# A nanobody on the helices of an archaeal ArsR regulator

The surface covered by this nanobody was mostly helical and rich in acidic side chains, with a loop and a few hydrophobic residues among them. It belonged to an ArsR family transcriptional regulator from a Candidatus Woesearchaeota archaeon.

The target sequence, possibly one domain of the protein: MINMNFHDEKTLFRTLFGDTPKIRVLEYLLEGRELDHSIGDIAEGAGINRVTLFRMWNEMGKAQIITHTRDIGNAKLYKLNVNNSYVKILVDLFDRIINVDFQEEKLKKKVLVQ

The starting nanobody, 119 residues long: QVKLQESGGGLVQPGESLTLSCAVSVRISYFLYMGWYRQAPGKQREMVASIHPRGRIYYLDSVKGRFTVSRDNTKNTVKLQMNSLKPEDTAIYYCNAYFYSGDGSESYWGQGTQVTVSS

This is the structural model for those sequences.
């Protein structure tokens, strides 16, 4: 039995859209949108293996969801393409979802203390 | 009025450590994201580290393993532990807090603290 509940605490984002490799990768890229990342970092951060990530990577590049930023040695770095109109909608949707969950948790704590 | 105040900067030798601290005038649990940015002379400001909901943390690749960001909700502070400092880490370091209101977002910035690593 490998680790349970580790990368894997279910987020509202994953609950709403499904807990699939693609959704985990999107979540990682959305959360880390201010930084670029190697393929290895994305796979590790999303909690998926590199083979699974490679299968989706071409499609994400063709859809202009990700963009290459720079190379460090033999590693290529990528980030979420926040200049893409579809990606801007995803960023706003993601932040709205996370904020709703965040505010509801705070409200629940307030009520329980009363 | 949200106010962020950085402290802990200074002049150090390569390989030394510094701890930056950011005091926040409101509960830091209100912010969706918090973190640190830096800006060297003549360069664009870049994210160094950020703390996200459920404790997820992101680091700039060049500082991974050397820098550690943390927060203390009881003291309303965010800290950046910087180990094994290098001349290329020389910059003004800014504390940042990101608030999302549903209709828009706001970023709050401190005034910055200078970190200088001599060569």
């Amino acid at each position: 039995m490998i680790n349970m509940n580790f990368h894997d605490e279910k987020t509202l984002f994953r609950t709403l859209f499904g807990d699939t490799p693609k959704i985990r990768v999107l979540e990682y890229l959305l959360e880390g949108r201010e930084l670029d990342h190697s393929i290895g970092d994305i796979a590790e951060g999303a909690g998926i293996n590199r083979v699974t990530l490679f299968r989706m990577w071409n499609e994400m590049g063709k859809a202009q969801i990700i963009t290459h930023t720079r190379d460090i040695g033999n590693a290529k770095l990528y980030k979420l393409n926040v200049n893409n109109s579809y990606v801007k909608i995803l960023v706003d949707l993601f932040d709205r979802i996370i904020n709703v969950d965040f505010q509801e948790e705070k409200l629940k704590k307030k009520v329980l203390v009363q | 009025q949200v106010k962020l105040q950085e402290s802990g900067g200074g002049l150090v030798q390569p390989g030394e450590s510094l701890t930056l601290s950011c005091a926040v005038s409101v509960r830091i649990s209100y912010f969706l994201y918090m973190g640190w940015y830096r800006q060297a002379p003549g360069k664009q400001r870049e994210m160094v580290a950020s703390i996200h909901p459920r404790g997820r943390i992101y680091y700039l690749d060049s500082v991974k393993g050397r820098f550690t960001v943390s927060r203390d909700n009881t003291k309303n502070t965010v800290k950046l532990q910087m180990n094994s400092l290098k001349p290329e880490d020389t910059a003004i370091y800014y504390c940042n807090a990101y608030f999302y209101s549903g209709d828009g977002s706001e970023s709050y910035w401190g005034q910055g603290t200078q970190v200088t690593v001599s060569s």

Numbering ran sequentially along each chain, without an antibody numbering scheme. At the start, the nanobody's CDR1 and CDR3 lay along the target helix bearing D95, I98 and F102. CDR2 reached across to target E31, and the framework met target E34, L35 and D41.

All structures and outcomes here were computed, with each interface judged on a prediction and nothing measured. A script chose the mutations, and each mutant was compared with the parent sequence, meaning the best design up to that point.

## CDR3 and the helix around D95

We began with Y100→I in CDR3. The tyrosine had hydrogen-bonded to target D92 and R96 while leaning against D95, R96 and N99.

Predicted affinity rose, and this mutant became the parent sequence. Isoleucine gave up the hydrogen bonds but kept the close contacts, and the backbone of binder S101 gained a hydrogen bond to target R96. Even among polar neighbours, then, the hydroxyl was dispensable. A compact hydrophobic group may have fitted well against the carbon stems of those side chains.

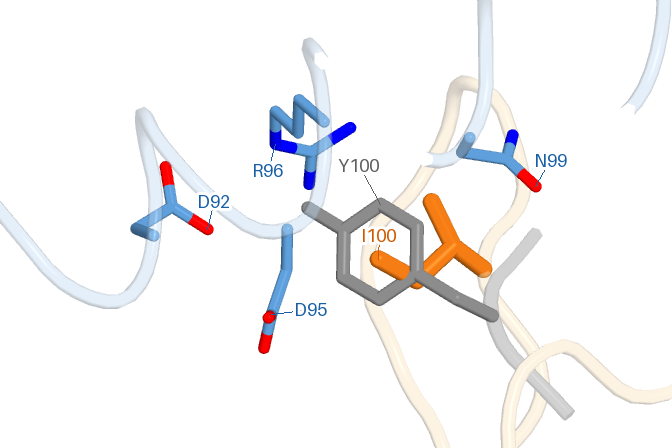
Y100→I beside target D92, D95, R96 and N99, with the old side chain in gray, the new one in orange and target residues in blue. Dashes in these pictures mark polar contacts in a single prediction; the text follows the consensus of the predictions, so the two can differ.

## CDR2 and the patch around E31

In CDR2, one mutant combined P53→E with Y58→P. The proline had rested on target I98 and F102, while the tyrosine had covered E31 and G32 and hydrogen-bonded to E31.

It ranked far worse. E53 kept only F102, P58 kept only G32, and binder Y98 lost hold of target D95. New links from binder Y37 to target E34, and from binder R54 to target E105, did not compensate. A charge beside a hydrophobic patch and the loss of a broad ring were both plausible costs.

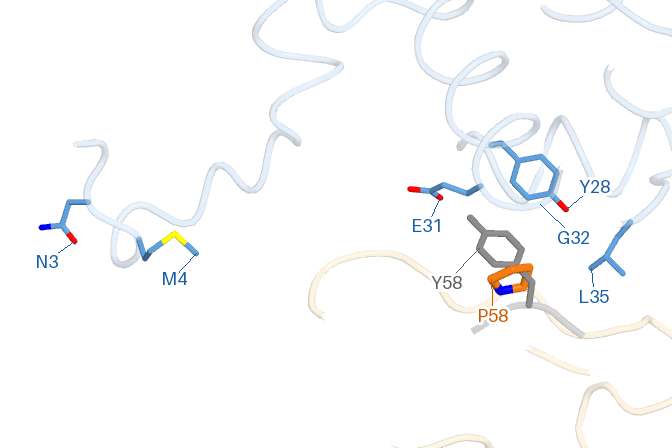
Y58→P, shown with target Y28, E31, G32 and L35.

The next mutant carried R56→L and Y58→S. The arginine had touched target M4 and F6 and formed a salt bridge with E31, although it also sat near the like charge of R14. The tyrosine was the one lying over E31 and G32.

Predicted affinity fell sharply, and the nanobody could no longer be placed with confidence, so there were no new contacts to read. Removing two polar partners of E31 together may have been too much.

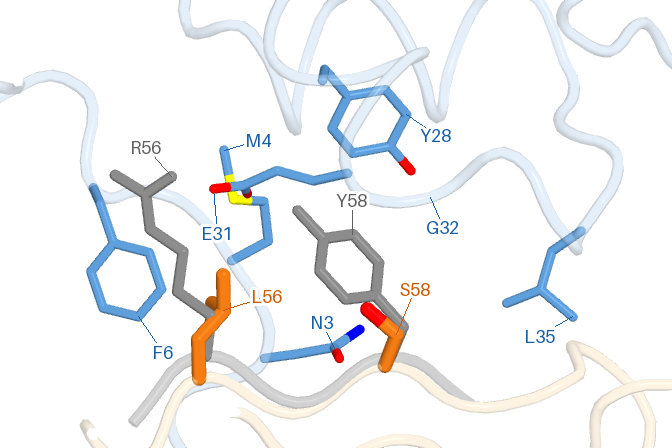
R56→L and Y58→S laid onto the parent's pose, near target M4, F6, Y28, E31 and G32.

Then came L32→H in CDR1 with R56→N. The leucine had nestled among target D95, I98, N99 and F102, and the arginine had bridged to E31.

By the score, this mutant was far inferior, with no reliable docking arrangement. Histidine brought polarity to a partly hydrophobic site, and asparagine lacked arginine's reach and charge. Either could have been responsible.

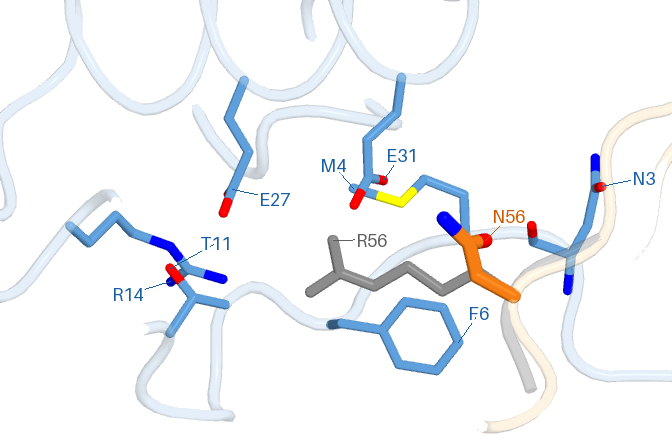
R56→N overlaid on the parent's pose, among target M4, F6, R14 and E31.

What about Y33→A together with R56→K? The CDR1 tyrosine had lain against target D95 and hydrogen-bonded to it, while the arginine had spanned M4, F6 and E31.

This pair also ranked far worse and left the pose uncertain. Retaining a positive charge at 56 was not enough in this combination. Lysine lacks arginine's flat, hydrogen-bonding tip, but alanine also removed the link from position 33 to D95, so the two effects could not be separated.

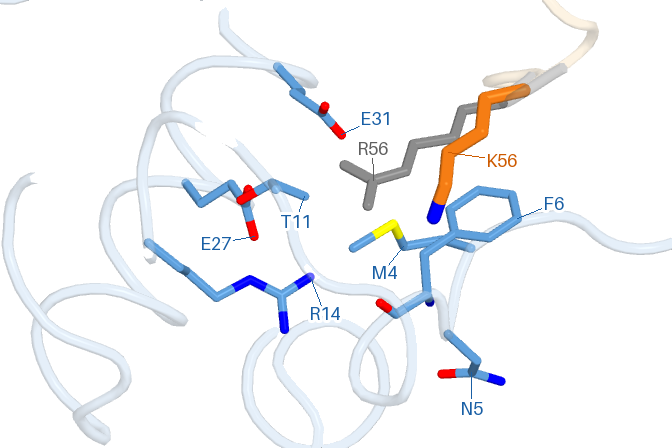
R56→K superimposed on the parent's pose, with target M4, F6, R14 and E31.

## The loops facing R96 and F102

Back in CDR3, the mutation S105→A replaced a serine that had only grazed target R96.

Predicted affinity was essentially unchanged, and the parent sequence was kept. The alanine made no consistent contact with the target, which suggested that this position contributed little.

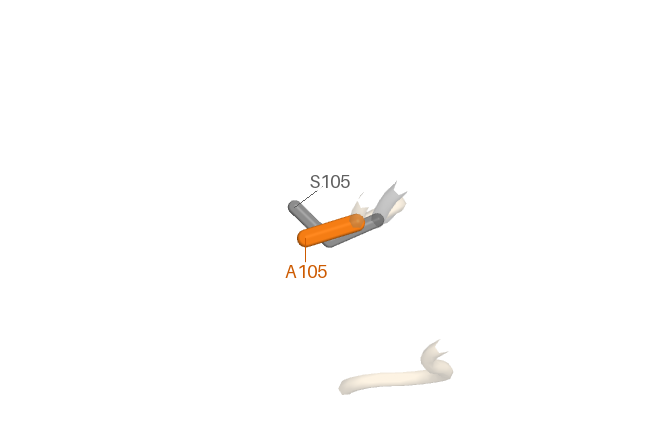
S105→A, with no target residue close enough to be drawn.

In the same loop, Y98→L was paired with G104→L. The tyrosine had both contacted and hydrogen-bonded to target D95, whereas the glycine had just brushed R96.

The mutant ranked far worse, and its position on the target was unresolved. Leucine could not supply the tyrosine's hydrogen bond, and replacing glycine may have restricted the shapes open to the loop.

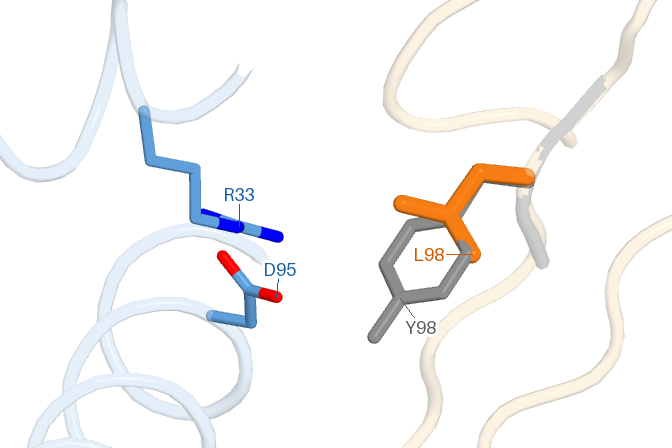
Y98→L laid onto the parent's pose, beside target R33 and D95.

A single mutation followed, P53→V, at the CDR2 proline that rested on target I98 and F102.

Predicted affinity fell a long way. Valine retained F102 but not I98. Binder L32 lost its contact with F102, Y33 lay less closely against D95, and S101 lost its bond to R96. On the other side, binder Y58 gained contacts with target Y28 and H37, and K64 paired with D41. Because even a small hydrophobic replacement had such scattered effects, I suspected that proline's rigid backbone helped set how the nanobody sat.

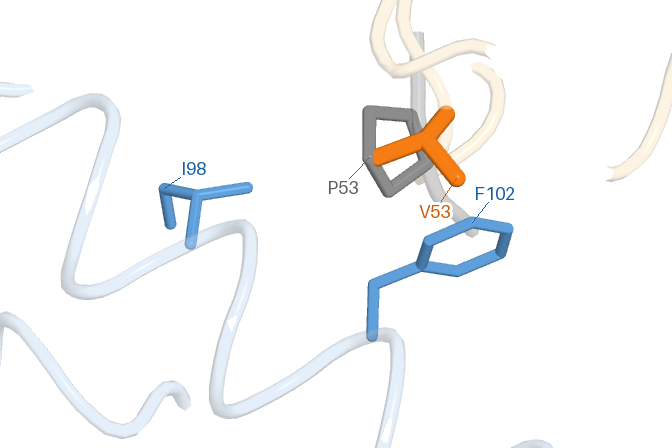
P53→V next to target I98 and F102.

In CDR1, S29→P arrived with L32→G. The serine had been at the fringe of target F102 and K106, and the leucine had filled the space among D95, I98, N99 and F102.

The result was far inferior by the score, and no trustworthy pose emerged. Glycine removed the leucine's whole hydrophobic side chain, an appealing explanation, although the proline could also have distorted the loop.

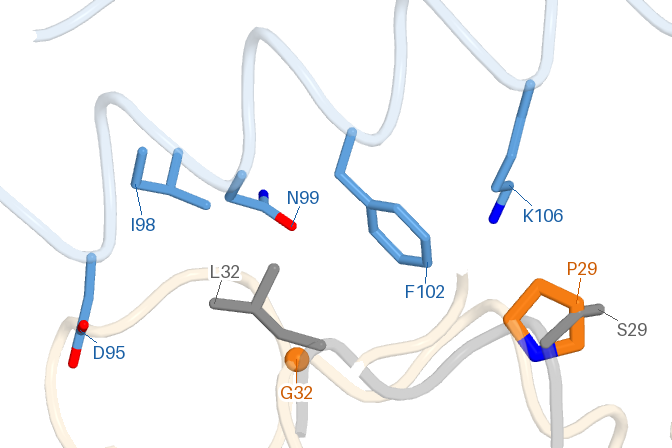
L32→G and S29→P overlaid on the parent's pose, along target D95, I98, N99, F102 and K106.

## The surface around Y28, E31 and F6

Y58→F removed only the hydroxyl from the CDR2 tyrosine that covered target E31 and G32 and hydrogen-bonded to E31.

This mutant ranked about level with the parent sequence and was not carried forward. The phenylalanine contacted target Y28, E31, G32 and H37, and binder H52 gained a hydrogen bond to the backbone of E31. The ring apparently did most of the work at 58, with the new contacts perhaps offsetting the lost bond.

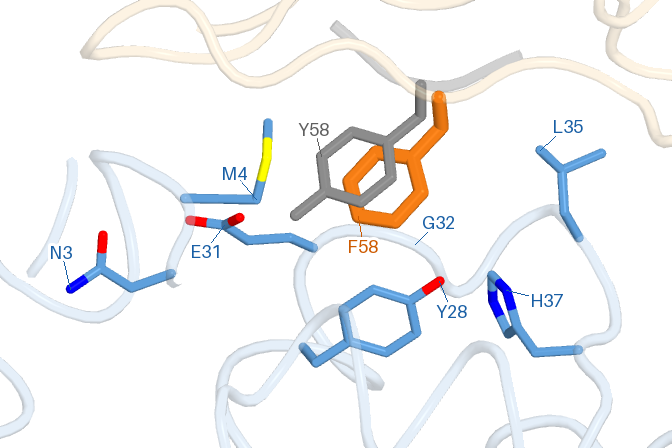
Y58→F among target Y28, E31, G32, L35 and H37.

Another mutant joined F31→Y to R56→L. The CDR1 phenylalanine had made only glancing contact with target F102, while the arginine had touched M4 and F6 and paired with E31.

Predicted affinity dropped steeply, and the model found no dependable placement. Adding a hydroxyl at the edge of the interface seemed the milder change, so suspicion fell on the lost salt bridge, without proof.

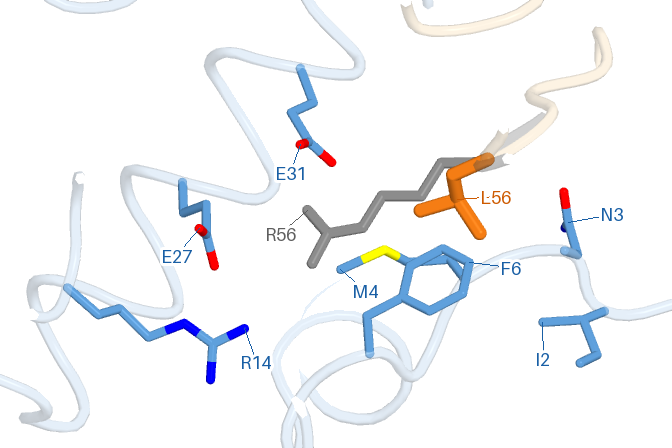
R56→L superimposed on the parent's pose, near target M4, F6, R14 and E31.

R56→F was then combined with G104→E. These replaced the arginine that linked target M4, F6 and E31, and the CDR3 glycine at the margin of R96.

It ranked far worse, again without a settled pose. An aromatic ring might have suited M4 and F6, but it could not pair with E31, and the glutamate added negative charge near an already acidic surface. Every mutant lacking R56 had fared badly, though each had also carried a second mutation.

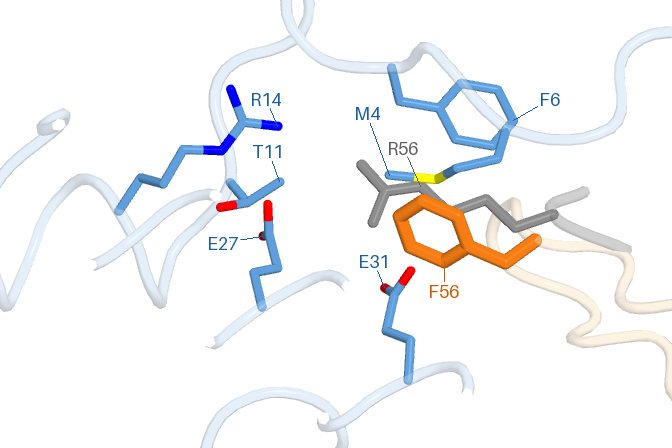
R56→F laid onto the parent's pose, with target M4, F6, R14 and E31.

## CDR1 and CDR2 around E31 and E34

Two CDR1 tyrosines changed together in Y30→N and Y33→K. Y30 had only skimmed target F102 and K106, while Y33 had contacted and hydrogen-bonded to D95.

This mutant was superior by the score and became the parent sequence, with I100 retained. N30 hydrogen-bonded to target K106, and K33 formed a salt bridge with a different acid, E34. Binder Y37 also engaged E34, and binder K64 paired with D41. In exchange, binder L32 lost N99, Y98 lay less closely against D95, and S101 lost its bond to R96.

A long, positive side chain plausibly suited this acidic area in a way the earlier alanine could not. Both new residues found partners, however, so neither could take sole credit.

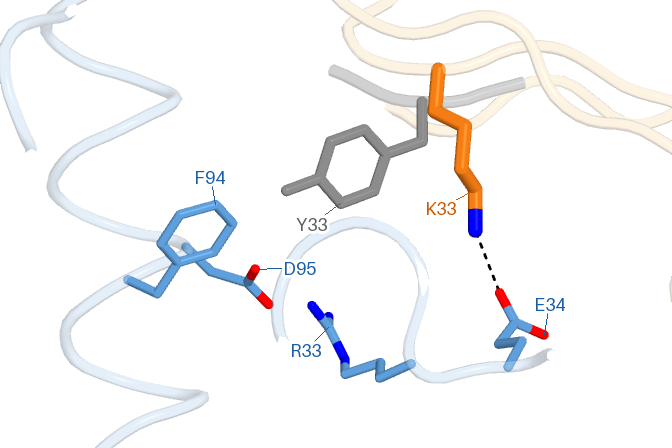
Y33→K, shown with target R33, E34, F94 and D95.

On that parent we saw I57→T with Y58→H. The isoleucine had no regular contact with the target. The tyrosine now lay across Y28, E31 and G32, still hydrogen-bonding to E31.

Predicted affinity fell. T57 remained out of contact, and H58 reproduced the tyrosine's interactions, so the contacts did not explain the loss. A smaller, more polar ring, or an effect of threonine on the loop, were both possibilities.

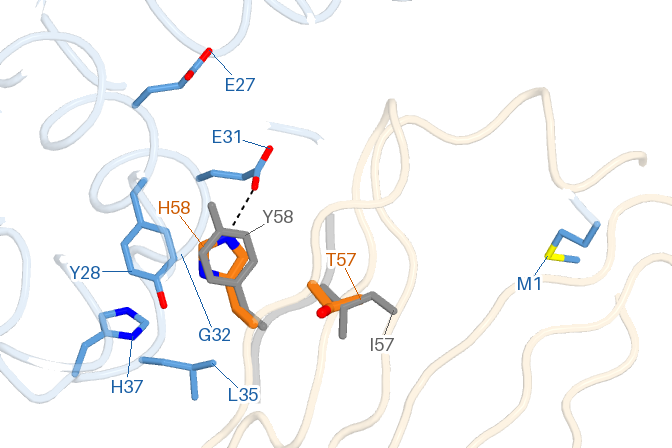
Y58→H and I57→T near target Y28, E31, G32 and H37.

H52→G took away a CDR2 histidine that had rested against target E31.

The mutant ranked far worse. Glycine scarcely reached E31, and here a single mutation accounted for the result. The histidine had probably filled space beside the glutamate, and glycine may also have loosened the loop.

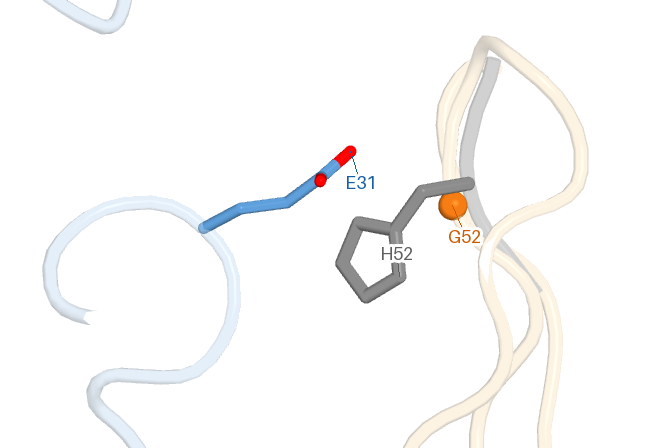
H52→G beside target E31.

Y58→T was also a lone mutation, at the tyrosine that covered target Y28, E31 and G32 and hydrogen-bonded to E31.

Predicted affinity fell substantially. Threonine lost that patch and made only faint contact with L35, and the salt bridge from binder K64 to target D41 disappeared. Binder L32 regained N99 and R56 moved away from target R14, but neither change made up the difference. A hydroxyl on a short side chain was evidently a poor substitute for the ring.

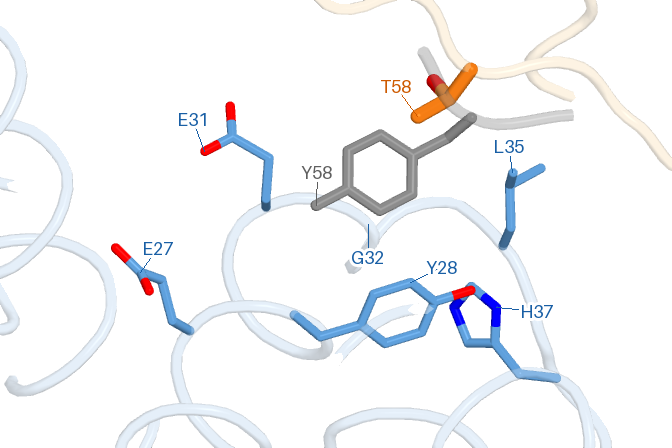
Y58→T with target Y28, E31, G32, L35 and H37.

F31→V came paired with Y58→F. The CDR1 phenylalanine had been in slight contact with target F102, and the tyrosine had its usual place over Y28, E31 and G32, bonded to E31.

This mutant ranked better and became the parent sequence. V31 still only brushed F102, while F58 gave up the hydrogen bond and extended its contacts to H37. Y58→F alone had made no real difference, but that was on an earlier parent. The gain could therefore have come from the valine, from phenylalanine in its new setting, or from both.

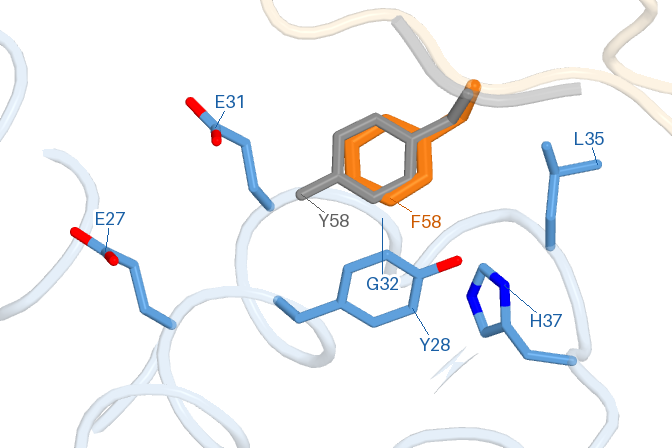
Y58→F over target Y28, E31, G32 and H37.

## The whole interface

That last mutant was the best overall, carrying Y30→N, F31→V, Y33→K, Y58→F and Y100→I. It ranked far better than the starting nanobody, and its interface was predicted with confidence.

The final sequence: QVKLQESGGGLVQPGESLTLSCAVSVRISNVLKMGWYRQAPGKQREMVASIHPRGRIFYLDSVKGRFTVSRDNTKNTVKLQMNSLKPEDTAIYYCNAYFISGDGSESYWGQGTQVTVSS

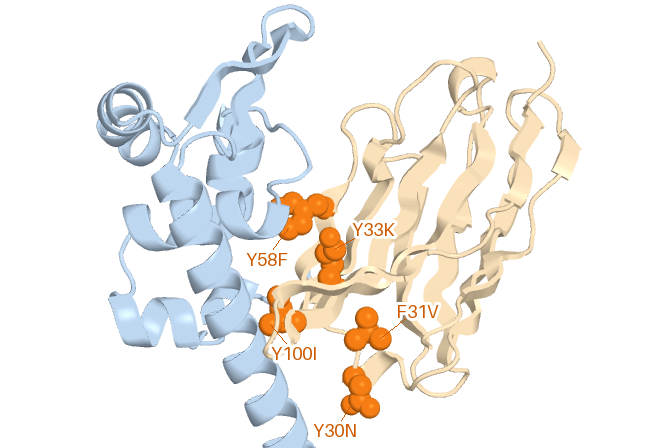
The final complex, with the target in pale blue, the nanobody in pale orange and the side chains that differ from the start as orange spheres.

So what did this target want from a binder? Around target E31, the predictions favored a six-membered aromatic ring at binder position 58, with the hydroxyl optional, and the histidine at 52. They also favored keeping R56 for its salt bridge, although that position was never changed alone.

Along the helix from target D95 to F102, they favored proline at 53 and the hydrophobic isoleucine at 100. On the weaker evidence of paired mutations, they supported keeping L32 against I98 and F102, and Y98 bonded to D95.

Elsewhere, the best model matched the target's acids with positive side chains: binder K33 met E34, K64 met D41, and R54 met E9, D101 and E105. Binder N30 bonded to K106 at the rim, while framework M47 and L60 covered L35.

Above all, the predictions argued against shrinking the side chains at 52 and 58 or replacing the proline at 53, and, less firmly, against giving up R56, L32 or Y98.